The target was a bacterial YbaK/aminoacyl-tRNA synthetase-associated domain-containing protein: MQKIYDTLVQLHIPYQEHTHPAIFTSAEAAKYFEHIPGAHVKNLFLRNRNGNQHYLAVVLDHKKVDLKQLAKSLNESQLGFASPERLMKYLNVTPGSVSALGLIFDTAHHVNVLVDQDCAQYGSINLHPNDNTKTLTVGWSDFKKYLDWCGNPTRDIVFDARN

The starting design was an 84-residue minibinder: QSILEEAKIVLAYFEEYLEESGNDDDELEFQLEQLREAIEELEEAIENGDEALIFYYEMMLEMLIELFFDYAEEQEEAERRRRR

Predicted starting complex, target first:
């Protein structure tokens, strides 16, 4: 966790920190975050069928994610969910706190990042610093700078809200 | 009705479907194993009161159930086209 904050400082990325109870449902999230601007996202940690490729999908929280269509767009036969053990190994995070800010712990750049291109329209994005009691608001261009610094393969993806 | 109970109904339906059909749908078998594992892990997380794991596996079950409903709808549509 401290490494995430140290990296933001090192990169001169301003952030606003919000402290709240641990959030475990969409209803709780809506209640605590309705007044906070910026993109509100869910972070899905996925793997391909044989477990040799991992994906972190950063998607607007109101969208449904069609795993079949996503697999096809990635030229994968199937996608499944990564285990809690793999979450800790690659992102240094427990299931309730999954976030792209944890990519700094993936020093081998094993995780492929998939970013919902519609997040850009909000100007900023809200992410956990691997701690489900805190949310950091970061400007969109600064978030992209953070991702570039992490060095993971990154793709902007169209996630169709009509799914 | 809880997401866990719905997931168990879906699991039972598709396990029977695969057994009767000869179990040659590799995609369906992979996702069914994901569903079975998620049900087991959610039950354990509930017993242990582990709210983070409950959240994780409930989200996983929601997405898996939707995938299975889409599969069932595709099979019904294909069957309707064959009858015409």
């Amino acid at each position: 966790m401290q490494k995430i904050y140290d990296t933001l400082v090192q990169l001169h990325i301003p952030y606003q920190e919000h402290t709240h109870p641990a959030i475990f449902t969409s209803a709780e999230a809506a209640k605590y975050f309705e007044h906070i601007p910026g993109a509100h996202v869910k972070n899905l940690f996925l793997r391909n069928r044989n477990g040799n490729q991992h994906y972190l999908a950063v998607v607007l929280d109101h969208k449904k994610v069609d795993l079949k269509q996503l697999a096809k767009s990635l030229n994968e036969s199937q996608l499944g969910f990564a285990s809690p053990e793999r979450l800790m190994k690659y992102l240094n995070v427990t299931p309730g706190s999954v976030s792209a800010l944890g990519l700094i712990f993936d020093t081998a750049h094993h995780v492929n990042v998939l970013v919902d291109q519609d997040c850009a329209q909000y100007g900023s994005i809200n992410l956990h610093p691997n701690d489900n009691t805190k949310t950091l608001t970061v400007g969109w261009s600064d978030f992209k700078k953070y991702l570039d610094w992490c060095g993971n393969p990154t793709r902007d993806i169209v996630f169709d809200a009509r799914n | 009705q809880s997401i866990l109970e719905e997931a168990k109904i879906v699991l039972a339906y598709f396990e029977e479907y695969l057994e009767e059909s000869g179990n040659d749908d590799d995609e369906l078998e992979f996702q069914l194993e994901q569903l079975r594992e998620a049900i087991e892990e959610l039950e354990e997380a509930i017993e242990n009161g582990d709210e983070a794991l409950i959240f994780y596996y409930e989200m996983m079950l929601e997405m898996l159930i939707e995938l299975f409903f889409d599969y069932a709808e595709e099979q019904e549509e294909a069957e309707r086209r064959r009858r015409r």

The site centered on a target strand, L79 to F81, with backbone groups open to hydrogen bonding. Around it lay the target's hydrophobic F24, L44, V65, L67, P84 and P95 and its basic R47, R49, K64 and K68. The binder's second helix followed the strand, while its third covered the hydrophobic surface. All structures and outcomes described here were computed, not measured.

The first variant was F55E/E66M, in the binder's third helix, where F55 rested on target F24 and T25 and E66 grazed target K64. Predicted binding was essentially unchanged, so the start remained the working design. E55 kept only the F24 contact, while M66 lay against target K64, V65 and R162, and binder D70 paired with R162. Gains at one position may have offset losses at the other.

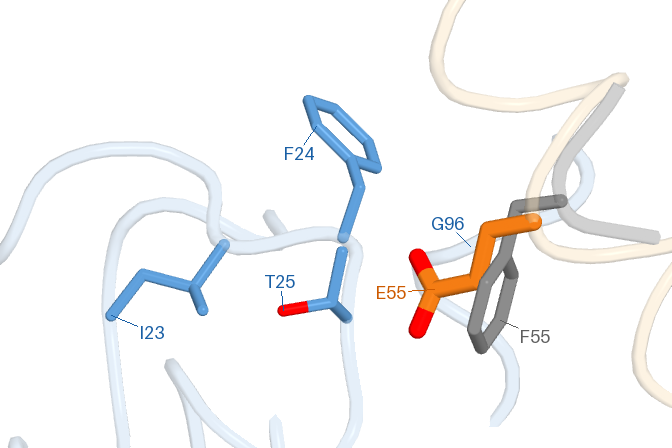
F55E beside target I23, F24, T25 and G96, with the old side chain gray, the new one orange and target residues blue. Here and below, any dashes link polar atoms that lie close in one sampled model; the discussion ignores those that don't recur across predictions.

Q34H replaced a second-helix glutamine that hydrogen-bonded to the backbone of target F81. The result was a predicted loss. Histidine touched target G80 but lacked that bond, probably because its ring could not reach as the flexible amide had.

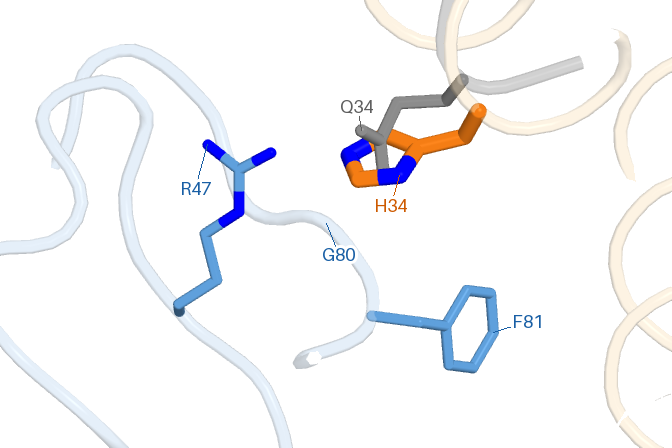
Q34H with target R47, G80 and F81.

F30R changed a second-helix ring that lay across target R47, R49, Q78, L79 and G80. Predicted binding was far weaker. The binder could not be placed reliably, so its new contacts were unknown. Losing a broad aromatic face is a plausible cause, perhaps compounded by a positive charge near two target arginines.

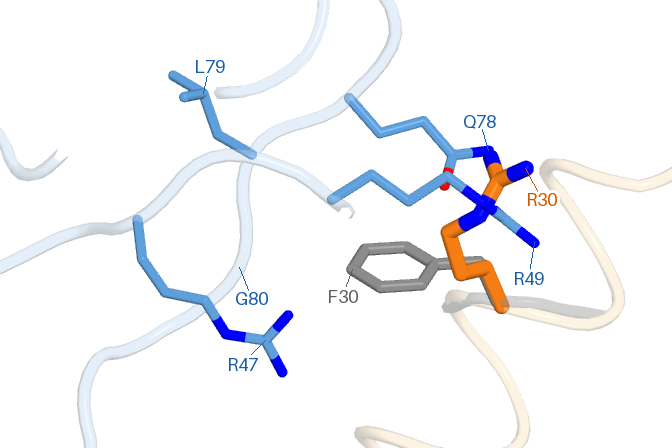
F30R, overlaid on the earlier design's pose, with target R47, R49, Q78, L79 and G80.

F55I exchanged the ring on target F24 and T25 for a branched aliphatic side chain. This was computed to be unfavorable. Isoleucine reached only F24, as glutamate had, but here no second replacement was present to compensate.

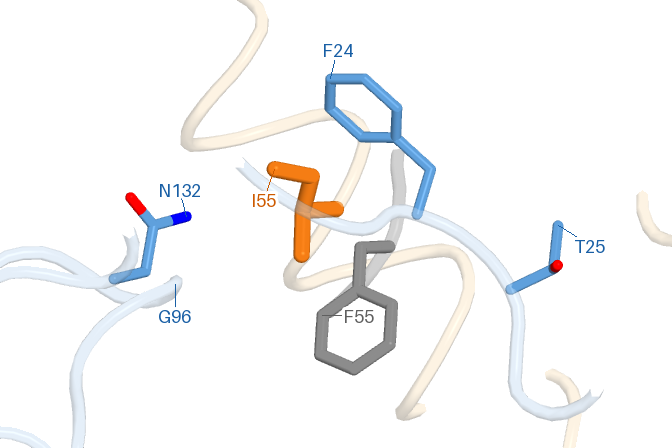
F55I with target F24, T25, G96 and N132.

E27H/L67N altered both contacting helices. Binder E27 touched target Q78 and bonded to it through its own backbone, whereas binder L67 had no consistent partner. The pair gave a predicted gain and became the working design. H27 lay against target K68 and Q78 and hydrogen-bonded to the latter, while N67 bonded to the backbone of target V65 and L67. An amide can both donate and accept hydrogen bonds, which suits exposed backbone, though either replacement could have supplied the gain.

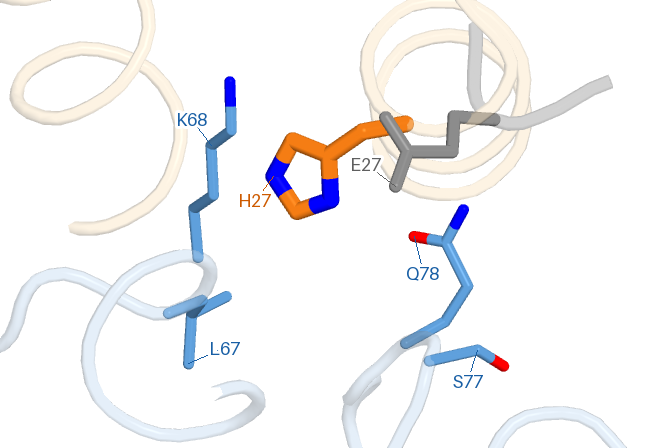
E27H with target L67, K68, S77 and Q78.

In Q34Y/E51I, the outgoing glutamine bonded to the backbone of target F81, and the third-helix glutamate leaned on target F24. A large predicted loss followed. Y34 kept the backbone bond and added one to target R47, and I51 still met F24, but binder F30 lost contact with target L79 and G80. The bulky tyrosine may have displaced its neighbor one turn away, although its effect was not isolated.

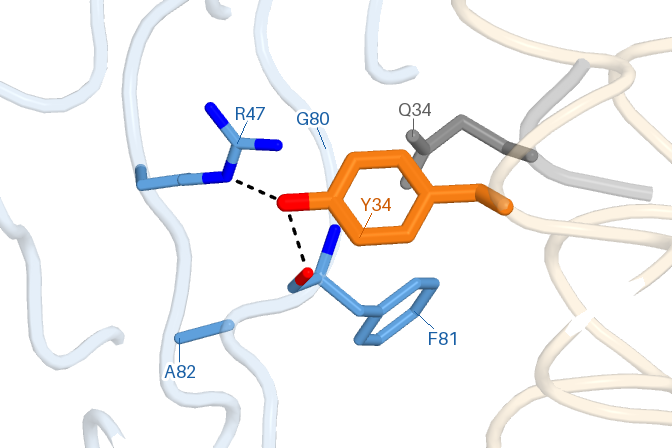
Q34Y with target R47, G80, F81 and A82.

F55H/L64I replaced a ring then touching target F24, T25 and G96, and a third-helix leucine on target F81. The combination was expected to reduce affinity. I64 stayed on F81, but H55 retained only F24, and binder D70 left target K64. Reduced coverage by the smaller, more polar ring may have contributed.

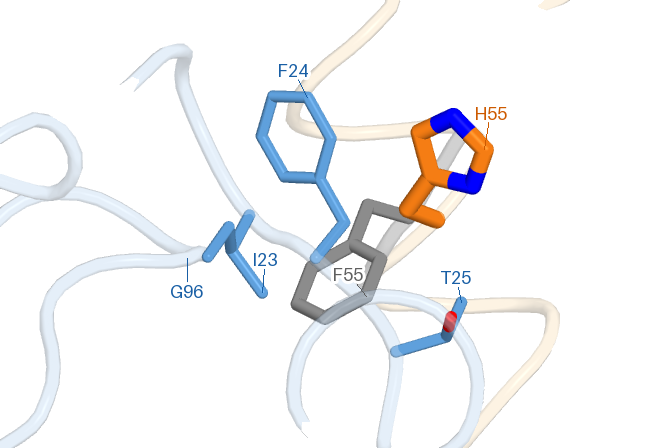
F55H with target I23, F24, T25 and G96.

M60I changed another third-helix residue resting on target F81. Predicted binding was stronger, and the replacement joined the working design. Isoleucine touched the same residue, so the contacts alone did not explain the gain. Its stiffer side chain may give up less freedom on settling against the ring.

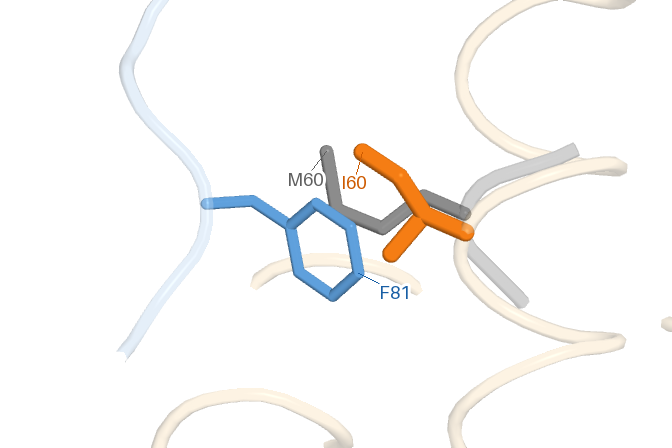
M60I with target F81.

F30L/E66M involved the ring spanning target R49 and Q78 to G80, and the glutamate at the edge of target K64. It was computed to be highly unfavorable, and no dependable binding arrangement emerged. Since E66M had appeared in a neutral variant and F30R had been similarly damaging, loss of the ring was the likelier cause. Hydrophobicity alone seemed insufficient there.

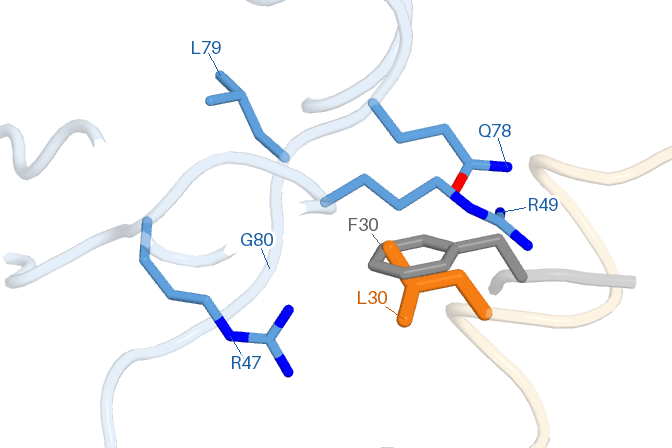
F30L with target R47, R49, Q78, L79 and G80.

D26R/E51Q replaced two acidic residues. D26, in the second helix, formed a salt bridge with target R49 and a hydrogen bond with target Q78, while E51 touched target F24. Predicted binding weakened. Q51 still met F24, but R26 kept only a backbone hydrogen bond to Q78. Reversing the charge beside R49 probably accounted for the loss.

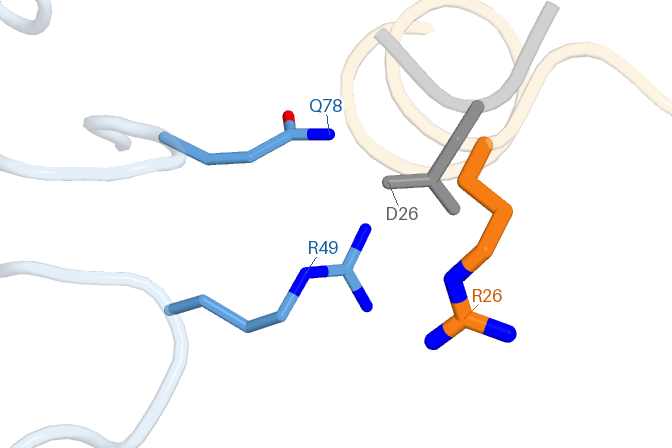
D26R with target R49 and Q78.

E66F put a ring where glutamate had skimmed target K64. There was no clear predicted gain or loss, and it was not kept. F66 covered target K64, V65 and R162, but K64 traded its salt bridge with binder D70 for one with E62, and binder M63 lost target L44. The added packing may simply have been balanced by these shifts.

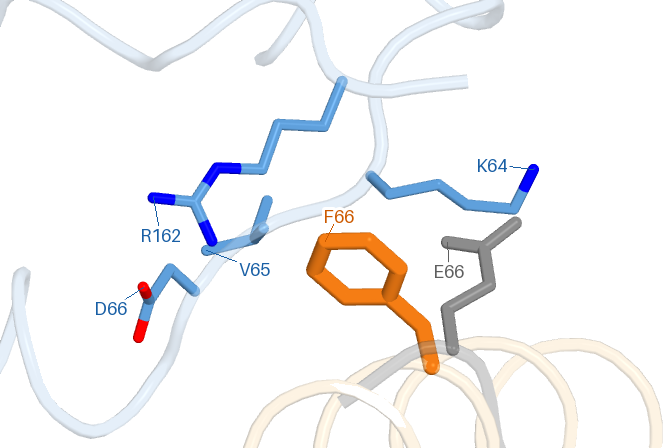
E66F with target K64, V65, D66 and R162.

M63V/F69E lay in the third helix, where M63 contacted target L44, V65 and F81, and F69 had no regular partner. This variant was expected to enhance affinity and became the working design. V63 sat against target L67 and F81, while E69 also lacked a lasting contact. Compact valine may fit the patch better, or an extra negative charge may suit the basic surroundings, but the two were not separated.

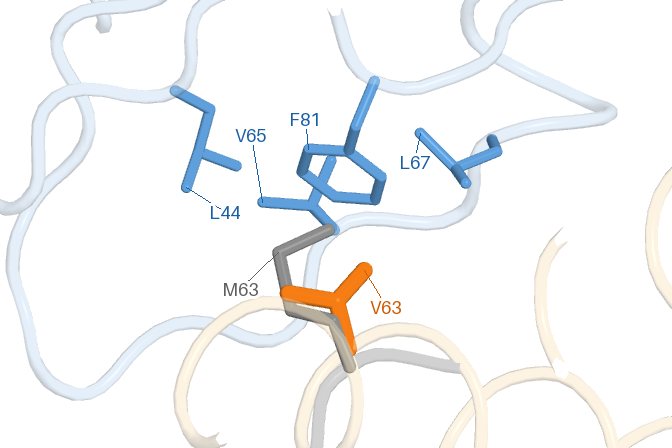
M63V with target L44, V65, L67 and F81.

Y56W/I60T replaced a third-helix tyrosine that bonded to the backbone of target A82 and touched P84, L87 and P95, along with the isoleucine on target F81. Predicted binding held about level, leaving the working design as it was. W56 gave up A82 and P84 but reached target F45 and V98, and T60 remained on F81. The larger ring's packing may have made up for the missing hydrogen bond.

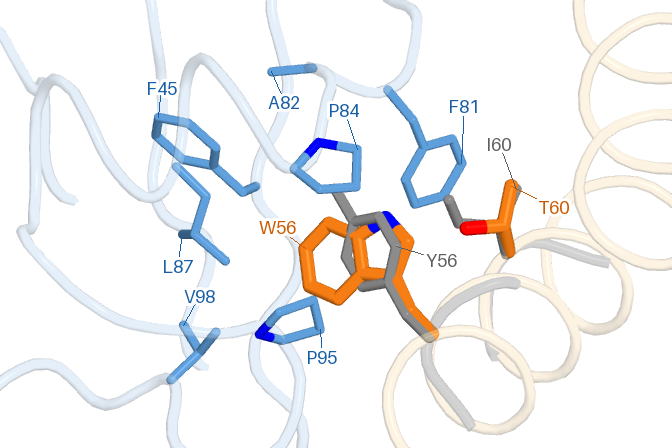
Y56W and I60T with target F45, F81, A82, P84, L87, P95 and V98.

E37I/F55M changed a second-helix glutamate with no stable contact and the ring that by then touched only target F24. It was computed to be roughly neutral and was not adopted. I37 found no partner, M55 kept F24, and binder Q34 lost its bond to the target backbone. Flexible methionine may have been an adequate substitute for a ring with so limited a role.

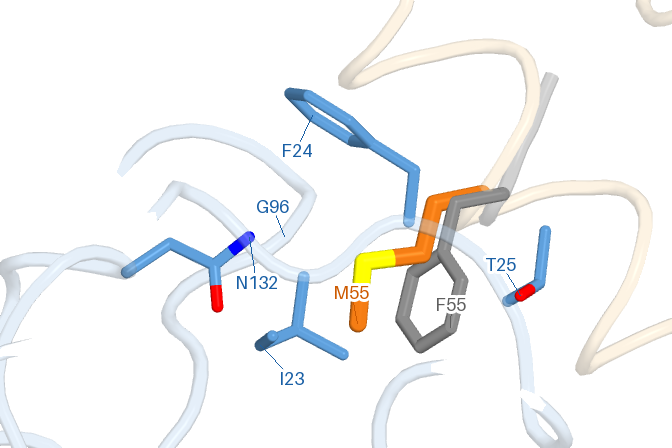
F55M with target I23, F24, T25, G96 and N132.

E51Q alone removed the charge from a side chain on target F24. Predicted affinity hardly moved, and E51 stayed. Glutamine made the same contact, suggesting that charge mattered little here and that D26R had caused the earlier loss.

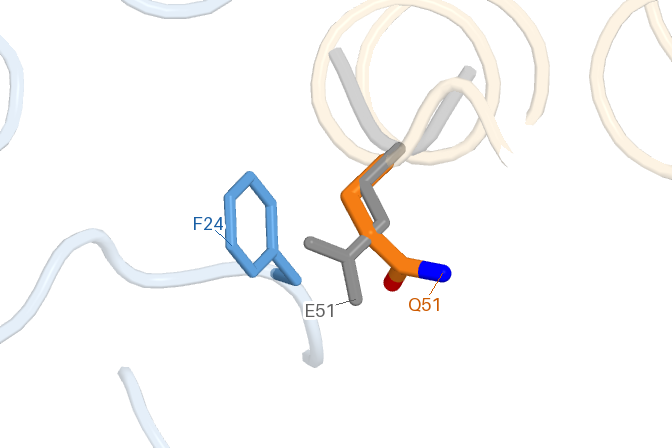
E51Q with target F24.

D26E/E66D lengthened the acid bonded to target R49 and Q78 and shortened the one against target K64. Predicted binding was much the same, so neither replacement was kept. E26 held only its backbone bond to Q78, while D66 still touched K64 and paired with target R162. One salt bridge apparently stood in for another.

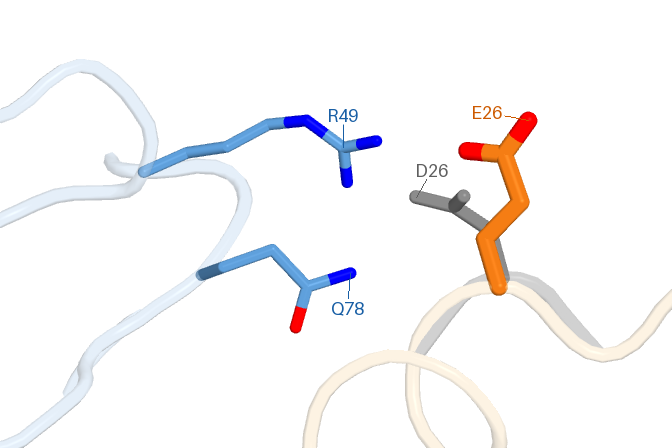
D26E with target R49 and Q78.

The best design, E27H/M60I/M63V/L67N/F69E, showed a large predicted gain over the start and had a confidently modelled interface: QSILEEAKIVLAYFEEYLEESGNDDDHLEFQLEQLREAIEELEEAIENGDEALIFYYEMILEVLIENFEDYAEEQEEAERRRRR

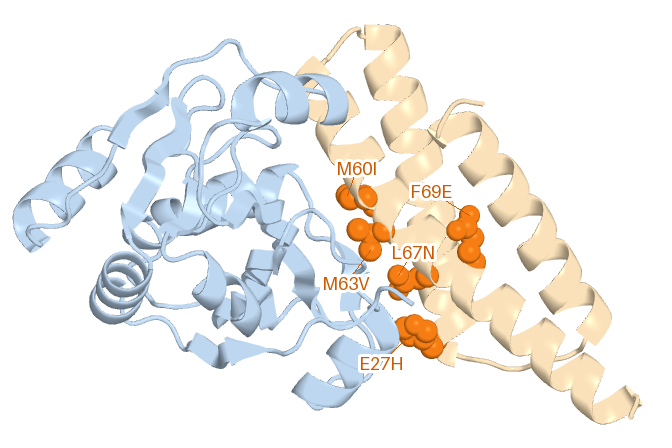
The final complex, with the target pale blue, the binder pale orange and side chains that differ from the start as orange spheres.

Along the target strand, the predictions favored a binder with phenylalanine at position 30 and glutamine at 34, alongside Q31, which bonded to the backbone of target L79 and was never varied. They also favored an acid at 26 near target R49 and, as a pair, H27 beside target Q78 and N67 on the backbone of target V65 and L67. Over target F81, the preferred design used aliphatic I60, V63 and L64, with V63 tested only together with E69. An aromatic residue at 56 covered target L87 and P95, and phenylalanine or possibly methionine at 55 suited target F24. Binder position 66 appeared tolerant, and 51 did not need its charge. The predictions argued against removing the ring at 30, placing a positive charge at 26, or using histidine at 34 or isoleucine at 55, and less directly against tyrosine at 34 and histidine at 55.